# Fitting a minibinder to a FixG immunoglobulin-like domain

A phenylalanine sits on a strand of our target, its ring forming a hydrophobic patch with nearby side chains, bordered by polar and charged residues. The target is the FixG C-terminal immunoglobulin-like domain-containing protein from a Cytophagales bacterium.

Target sequence: MVSLLLLRSDVETSILRTPGMTYQVREDGRISNLYNVSMLNKTTEELPLRLELVSPAGELSWVGDGISHVEQQASAEGTLFMIIDKQNLNPMKTEVEVAVYRGEELIETVKTNFMGPF

Starting binder, 69 residues: DDEEEEEEEEEEEYMSPKQLKKIMKRLLKAIVKMASEEGPSEEVINELLFYREFLYQLLKYAKEQQNNQ

That phenylalanine is target F81, and the binder's third helix lies against it. The second helix reaches target N36, V63 and E77, while an acidic loop runs beside target L16 to P19. Every structure and outcome here is computed, with no binding measured in the lab.

Each design mutates the reference, the best sequence so far. Mutations carry forward only when their design becomes the new reference.

## 1. What do E7G and E13D do?

Prediction: The pair is expected to be harmless, and the starting binder remains the reference. Binder position 7 makes no lasting contact either way. Binder E13 forms a salt bridge with target R17 and rests on P19, whereas the shorter aspartate only grazes P19. That salt bridge appears dispensable.

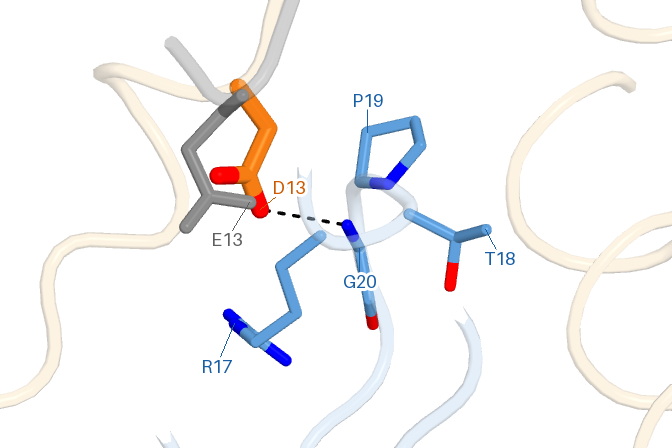
E13D beside target R17 and P19, with the old side chain gray, the new one orange and target residues blue. Only one of the repeated predictions is pictured each time, with dashes for its possible hydrogen bonds; the text goes by what most predictions agree on, which may be fewer bonds.

## 2. How do E11Q, E53Q, F54L and L58V fare?

Prediction: Predicted binding is much weaker, with no reliable pose. In the reference, binder F54 spreads across target M21, Q24, S32, N33, L34 and F81, while binder E53 meets target Q24 and binder L58 meets target M21. Shrinking two hydrophobic residues together may loosen this patch.

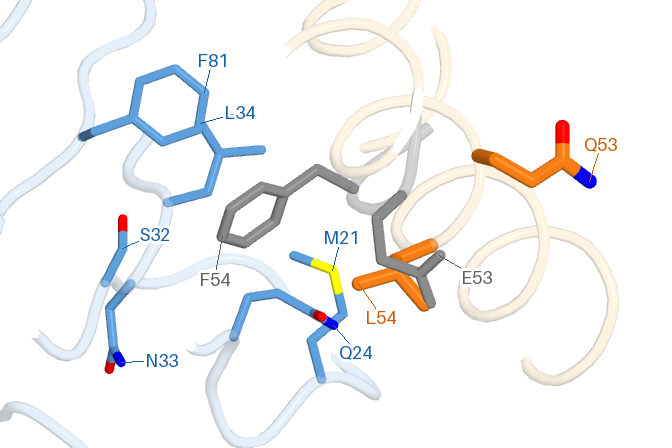
F54L and E53Q overlaid on the reference pose, near target M21, Q24 and F81.

## 3. What about E11D and A30D?

Prediction: These are expected to hurt badly, leaving the binder's placement uncertain. Binder E11 brushes target L16 and N113, and binder A30 brushes target V63 and G64. Putting a charge beside that valine could be costly, though A30D is not tested alone.

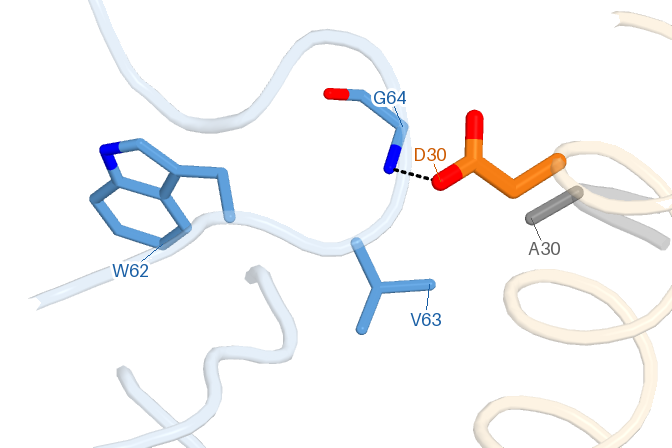
A30D beside target W62, V63 and G64.

## 4. What follows from E9Q, E13M, M15A and L58N?

Prediction: The set is predicted to destabilize the complex severely, and no clear pose emerges. Binder M15 normally lies across target L16, T18 and P19, a reach alanine lacks. L58N also puts a polar group by target M21. Design 1 suggests these changes matter more than losing binder E13's salt bridge.

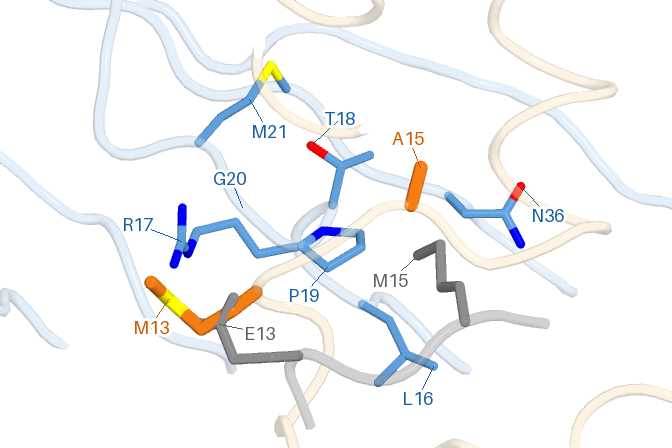
E13M and M15A overlaid on the reference pose, along target L16 to M21.

## 5. Do R26E, E53F and F54G help or hurt?

Prediction: They are expected to reduce affinity sharply, with no dependable docking. Binder R26 pairs with target E77 and hydrogen bonds to T79, so glutamate would face a like charge. Glycine meanwhile strips away binder F54's ring and tends to weaken helices. Either change could account for the loss.

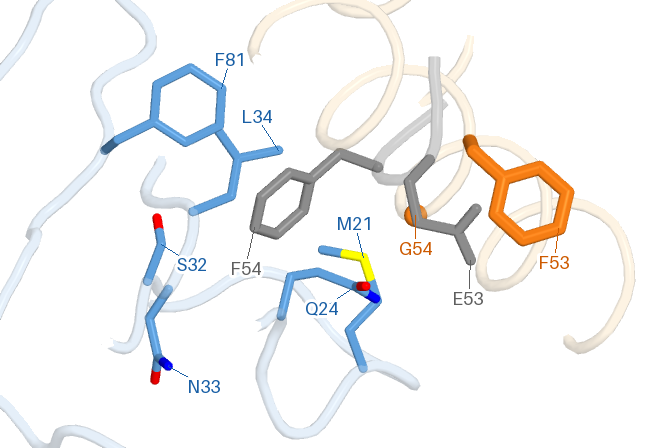
F54G and E53F overlaid on the reference pose, near target Q24, L34 and F81.

## 6. What happens with E11V, E13K, E53Q and F54Y?

Prediction: Modelled binding is far weaker, and the pose is unresolved. E13K puts a positive charge near target R17, while F54Y adds a hydroxyl near target L34 and F81. Repulsion and an awkwardly buried polar group are both plausible causes.

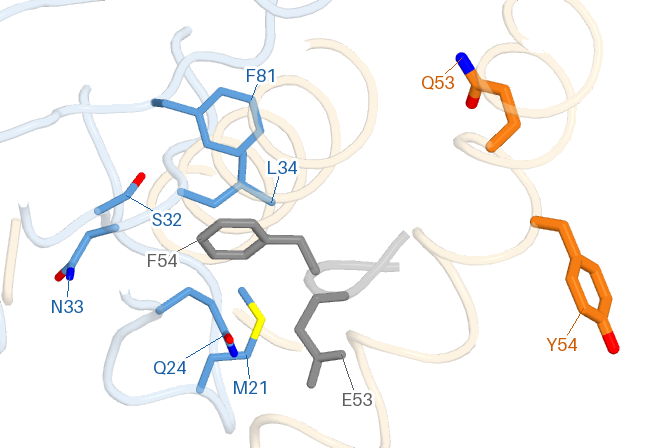
F54Y and E53Q overlaid on the reference pose, near target Q24, L34 and F81.

## 7. How do E9S and Y51K fare?

Prediction: The pair is expected to enhance affinity, and this design becomes the reference. Binder position 9 has no stable contact before or after. Binder Y51 touches target V63 and F81, while lysine keeps only F81, probably through its hydrocarbon stem. Binder F50 also gains target Q24, hinting that the helix settles differently, but the contacts do not fully explain the gain.

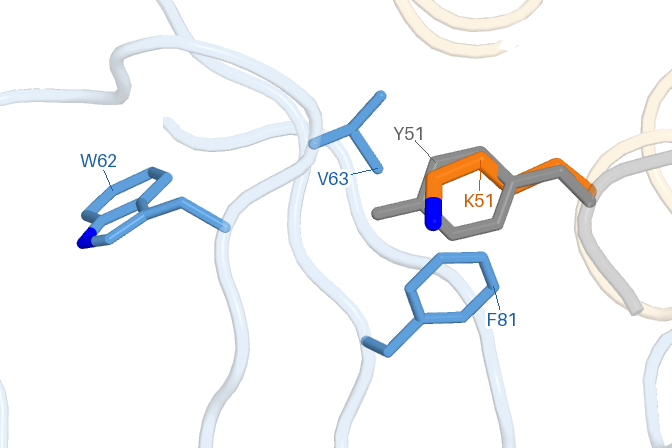
Y51K beside target W62, V63 and F81.

## 8. What do P17I, F50L and E53A do?

Prediction: They are predicted to be very harmful, giving no trustworthy pose. Binder F50 rests on target Q24 and R26, and binder E53 on that same glutamine, so trimming both may weaken this edge. Binder P17 has no steady contact but may help start the second helix.

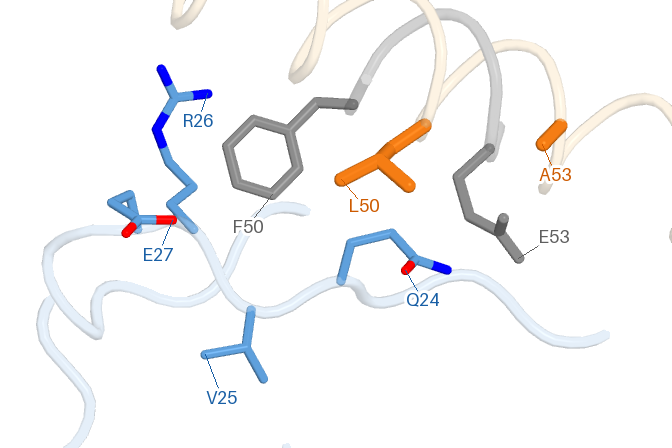
F50L and E53A overlaid on the reference pose, along target Q24 to E27.

## 9. What about I23H, L27Y and E47N?

Prediction: Expected affinity falls steeply, and the binder finds no settled position. In the reference, binder I23 meets target N36, and binder L27 meets target V63 and F81. Rings with polar atoms may fit poorly there, and E47N removes the charge that pairs with target R26.

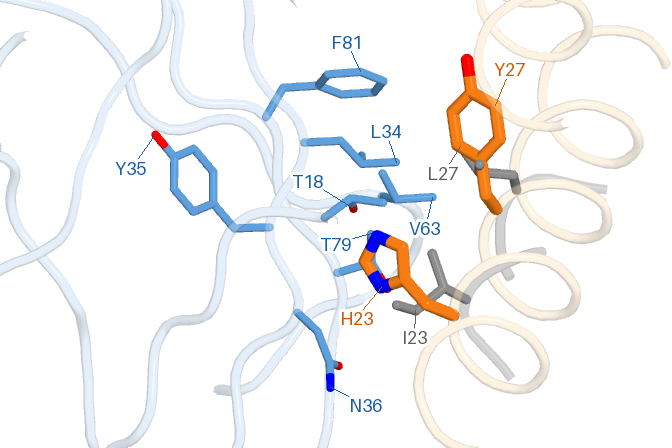
I23H and L27Y near target N36, V63 and F81.

## 10. What follows from E12G, N46D, F50L and F54V?

Prediction: Predicted binding is stronger, making this the new reference. Binder L50 keeps target Q24 and R26 and adds F81. Binder V54 gives up target S32 to L34 but touches M21, Q24 and F81. The smaller pair may nest well together, since F50L fares badly with different partners in design 8.

Binder G12 stays off the target, and binder D46 sits near the like charge of target E27, so some of these mutations may be passengers.

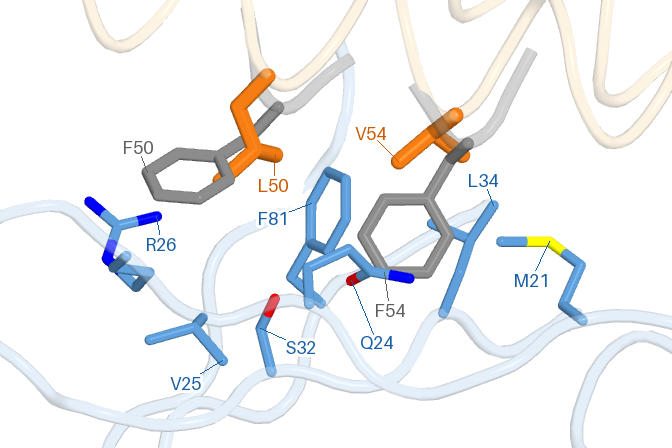
F54V and F50L near target M21, Q24, R26 and F81.

## 11. Do Q19L and K51Y help or hurt?

Prediction: They are expected to hurt greatly, with no convincing pose. Binder Q19 only skims target N36, while binder K51 leans on target F81. Tyrosine is accommodated at 51 in the starting binder, so perhaps it suits the remodelled helix less well, or leucine is unwelcome by the polar asparagine.

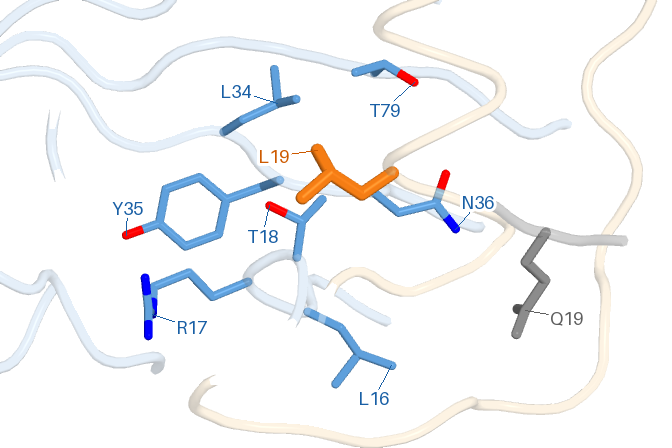
Q19L overlaid on the reference pose, near target T18, N36 and T79.

## 12. What happens with E13K, I23S, E47L and V54I?

Prediction: The combination is predicted to destabilize the complex heavily, leaving its geometry uncertain. I23S shortens a side chain touching target T18 and N36, and E47L forfeits the salt bridge to target R26. V54I may also alter the fit against target M21, Q24 and F81.

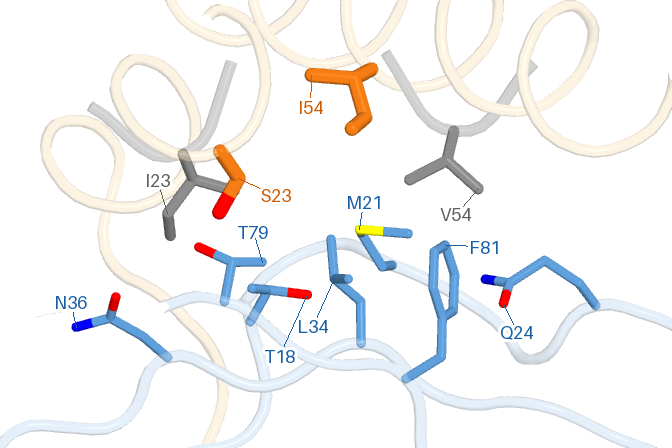
V54I and I23S overlaid on the reference pose, near target Q24, N36 and F81.

## 13. How do D1N, L27P and L50M fare?

Prediction: Computed binding is much weaker, without a credible pose. Proline is the likeliest culprit, since it could break the helix where binder L27 meets target V63 and F81. L50M also changes a side chain touching target Q24, R26 and F81, whereas binder D1 has no lasting contact.

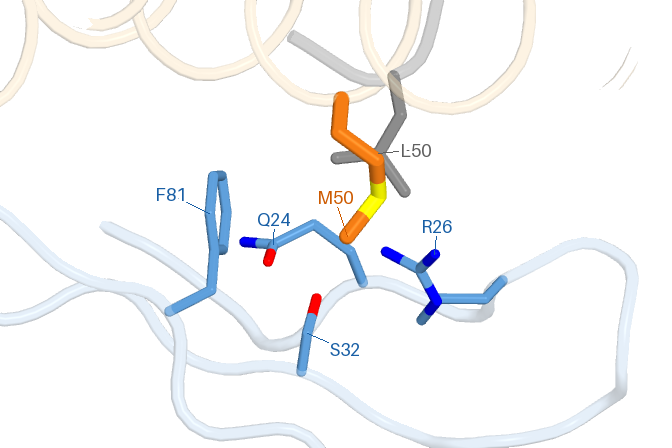
L50M overlaid on the reference pose, near target Q24, R26 and F81.

## 14. What do E11D, L49K and Q57R do?

Prediction: They are predicted to stabilize the complex, and the design becomes the reference. None of these positions holds a steady contact beforehand. Now binder D11 hydrogen bonds to the backbone of target G20, and binder R57 lies against target M21, while binder K49 stays free.

The backbones of binder E10 and E13 also hydrogen bond to target R17, and binder E13 touches target L16. A better anchored loop may explain the gain. E11D's presence here also casts more suspicion on A30D in design 3.

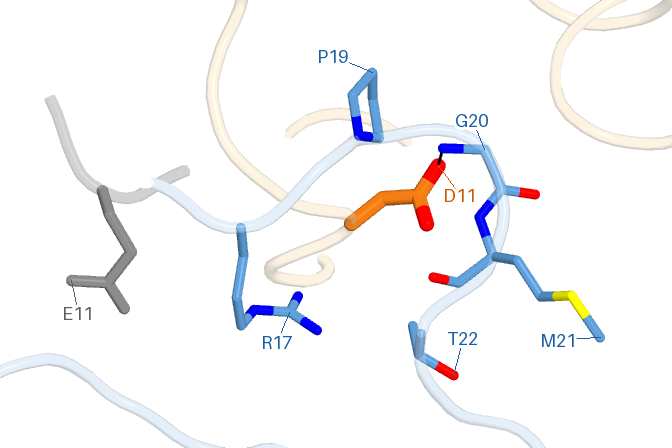
E11D near target R17, G20 and M21, with the earlier binder overlaid on the new pose.

## 15. What about E13R, D46E, V54A and L58A?

Prediction: These are expected to reduce affinity drastically, and the docking becomes unreliable. Alanine offers less surface where binder V54 meets target Q24 and F81, and where binder L58 grazes target T18, P19 and L34. E13R may also unsettle the loop beside the positive target R17.

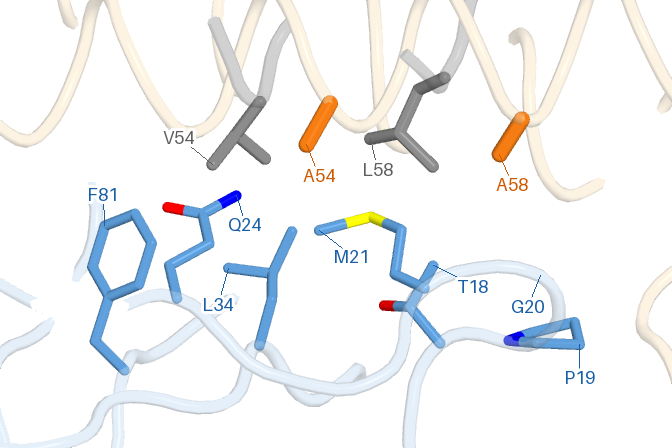
V54A and L58A near target P19, Q24, L34 and F81.

## 16. What follows from E6A and K25Q?

Prediction: Predicted binding is essentially unchanged, so the reference stays. Neither binder position engages the target before or after. The backbone hydrogen bond from binder E10 to target R17 disappears, suggesting that it is not essential.

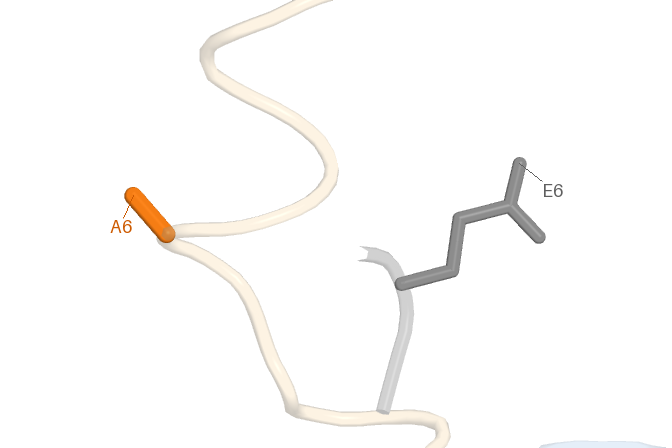
E6A with the earlier binder overlaid on the new pose and no target residue near enough to draw.

## 17. What happens with E6A, Q19L and K51Y?

Prediction: The trio is predicted to be very harmful, with no well-defined pose. Since E6A is tolerated in design 16, suspicion falls on the pair shared with design 11. The effects of replacing binder Q19, by target N36, and binder K51, on target F81, remain inseparable.

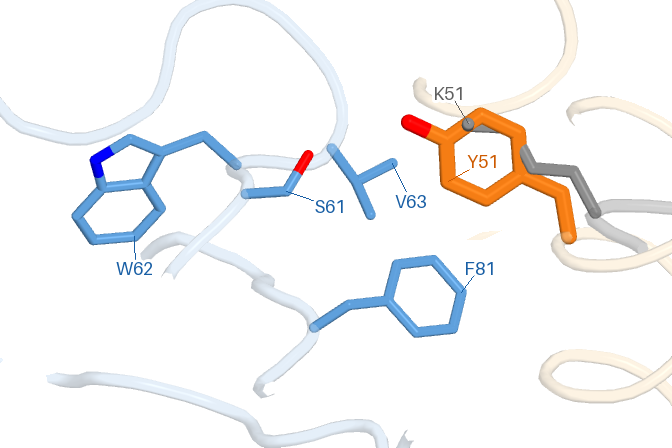
K51Y overlaid on the reference pose, near target V63 and F81.

## The best design

Design 14 comes out best, with a confidently modelled interface and far stronger predicted binding than the start. It carries E9S, E11D, E12G, N46D, L49K, F50L, Y51K, F54V and Q57R.

Final sequence: DDEEEEEESEDGEYMSPKQLKKIMKRLLKAIVKMASEEGPSEEVIDELKLKREVLYRLLKYAKEQQNNQ

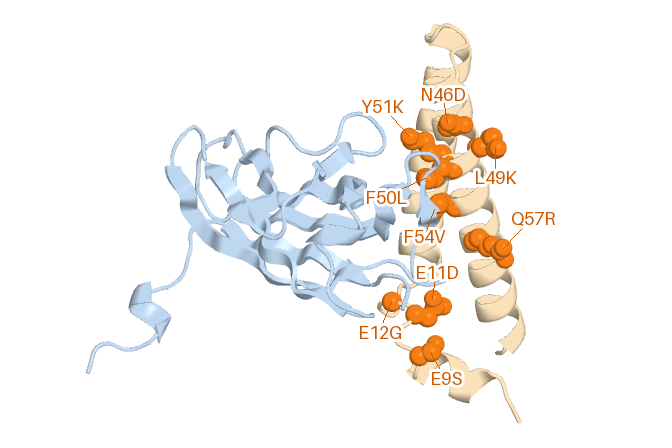
The final complex, with the target pale blue, the binder pale orange and side chains that differ from the start as orange spheres.

## What this target wants

The predictions favor aliphatic surface around target F81, supplied by binder L27, L50, V54 and probably the stem of K51. Nearby, they favor hydrophobic binder M15 and I23 against target N36, the ring of binder Y61 on target P19 and G20, and the long binder R57 on target M21.

Around this core, the favored design matches charges: binder K22 and R26 pair with target E77, binder E47 with target R26, and binder E10 with target K93. Its loop holds the target backbone through a short acid at 11 and the main chain at 13.

Because mutations always come in groups, the warnings are inferences. The predictions argue against a charge at binder position 30, proline at 27, a positive residue at 13, losing the native charge at 26 or 47, and combining Q19L with K51Y. They also disfavor sets that cut binder positions 15, 23, 54 or 58 down to very small side chains.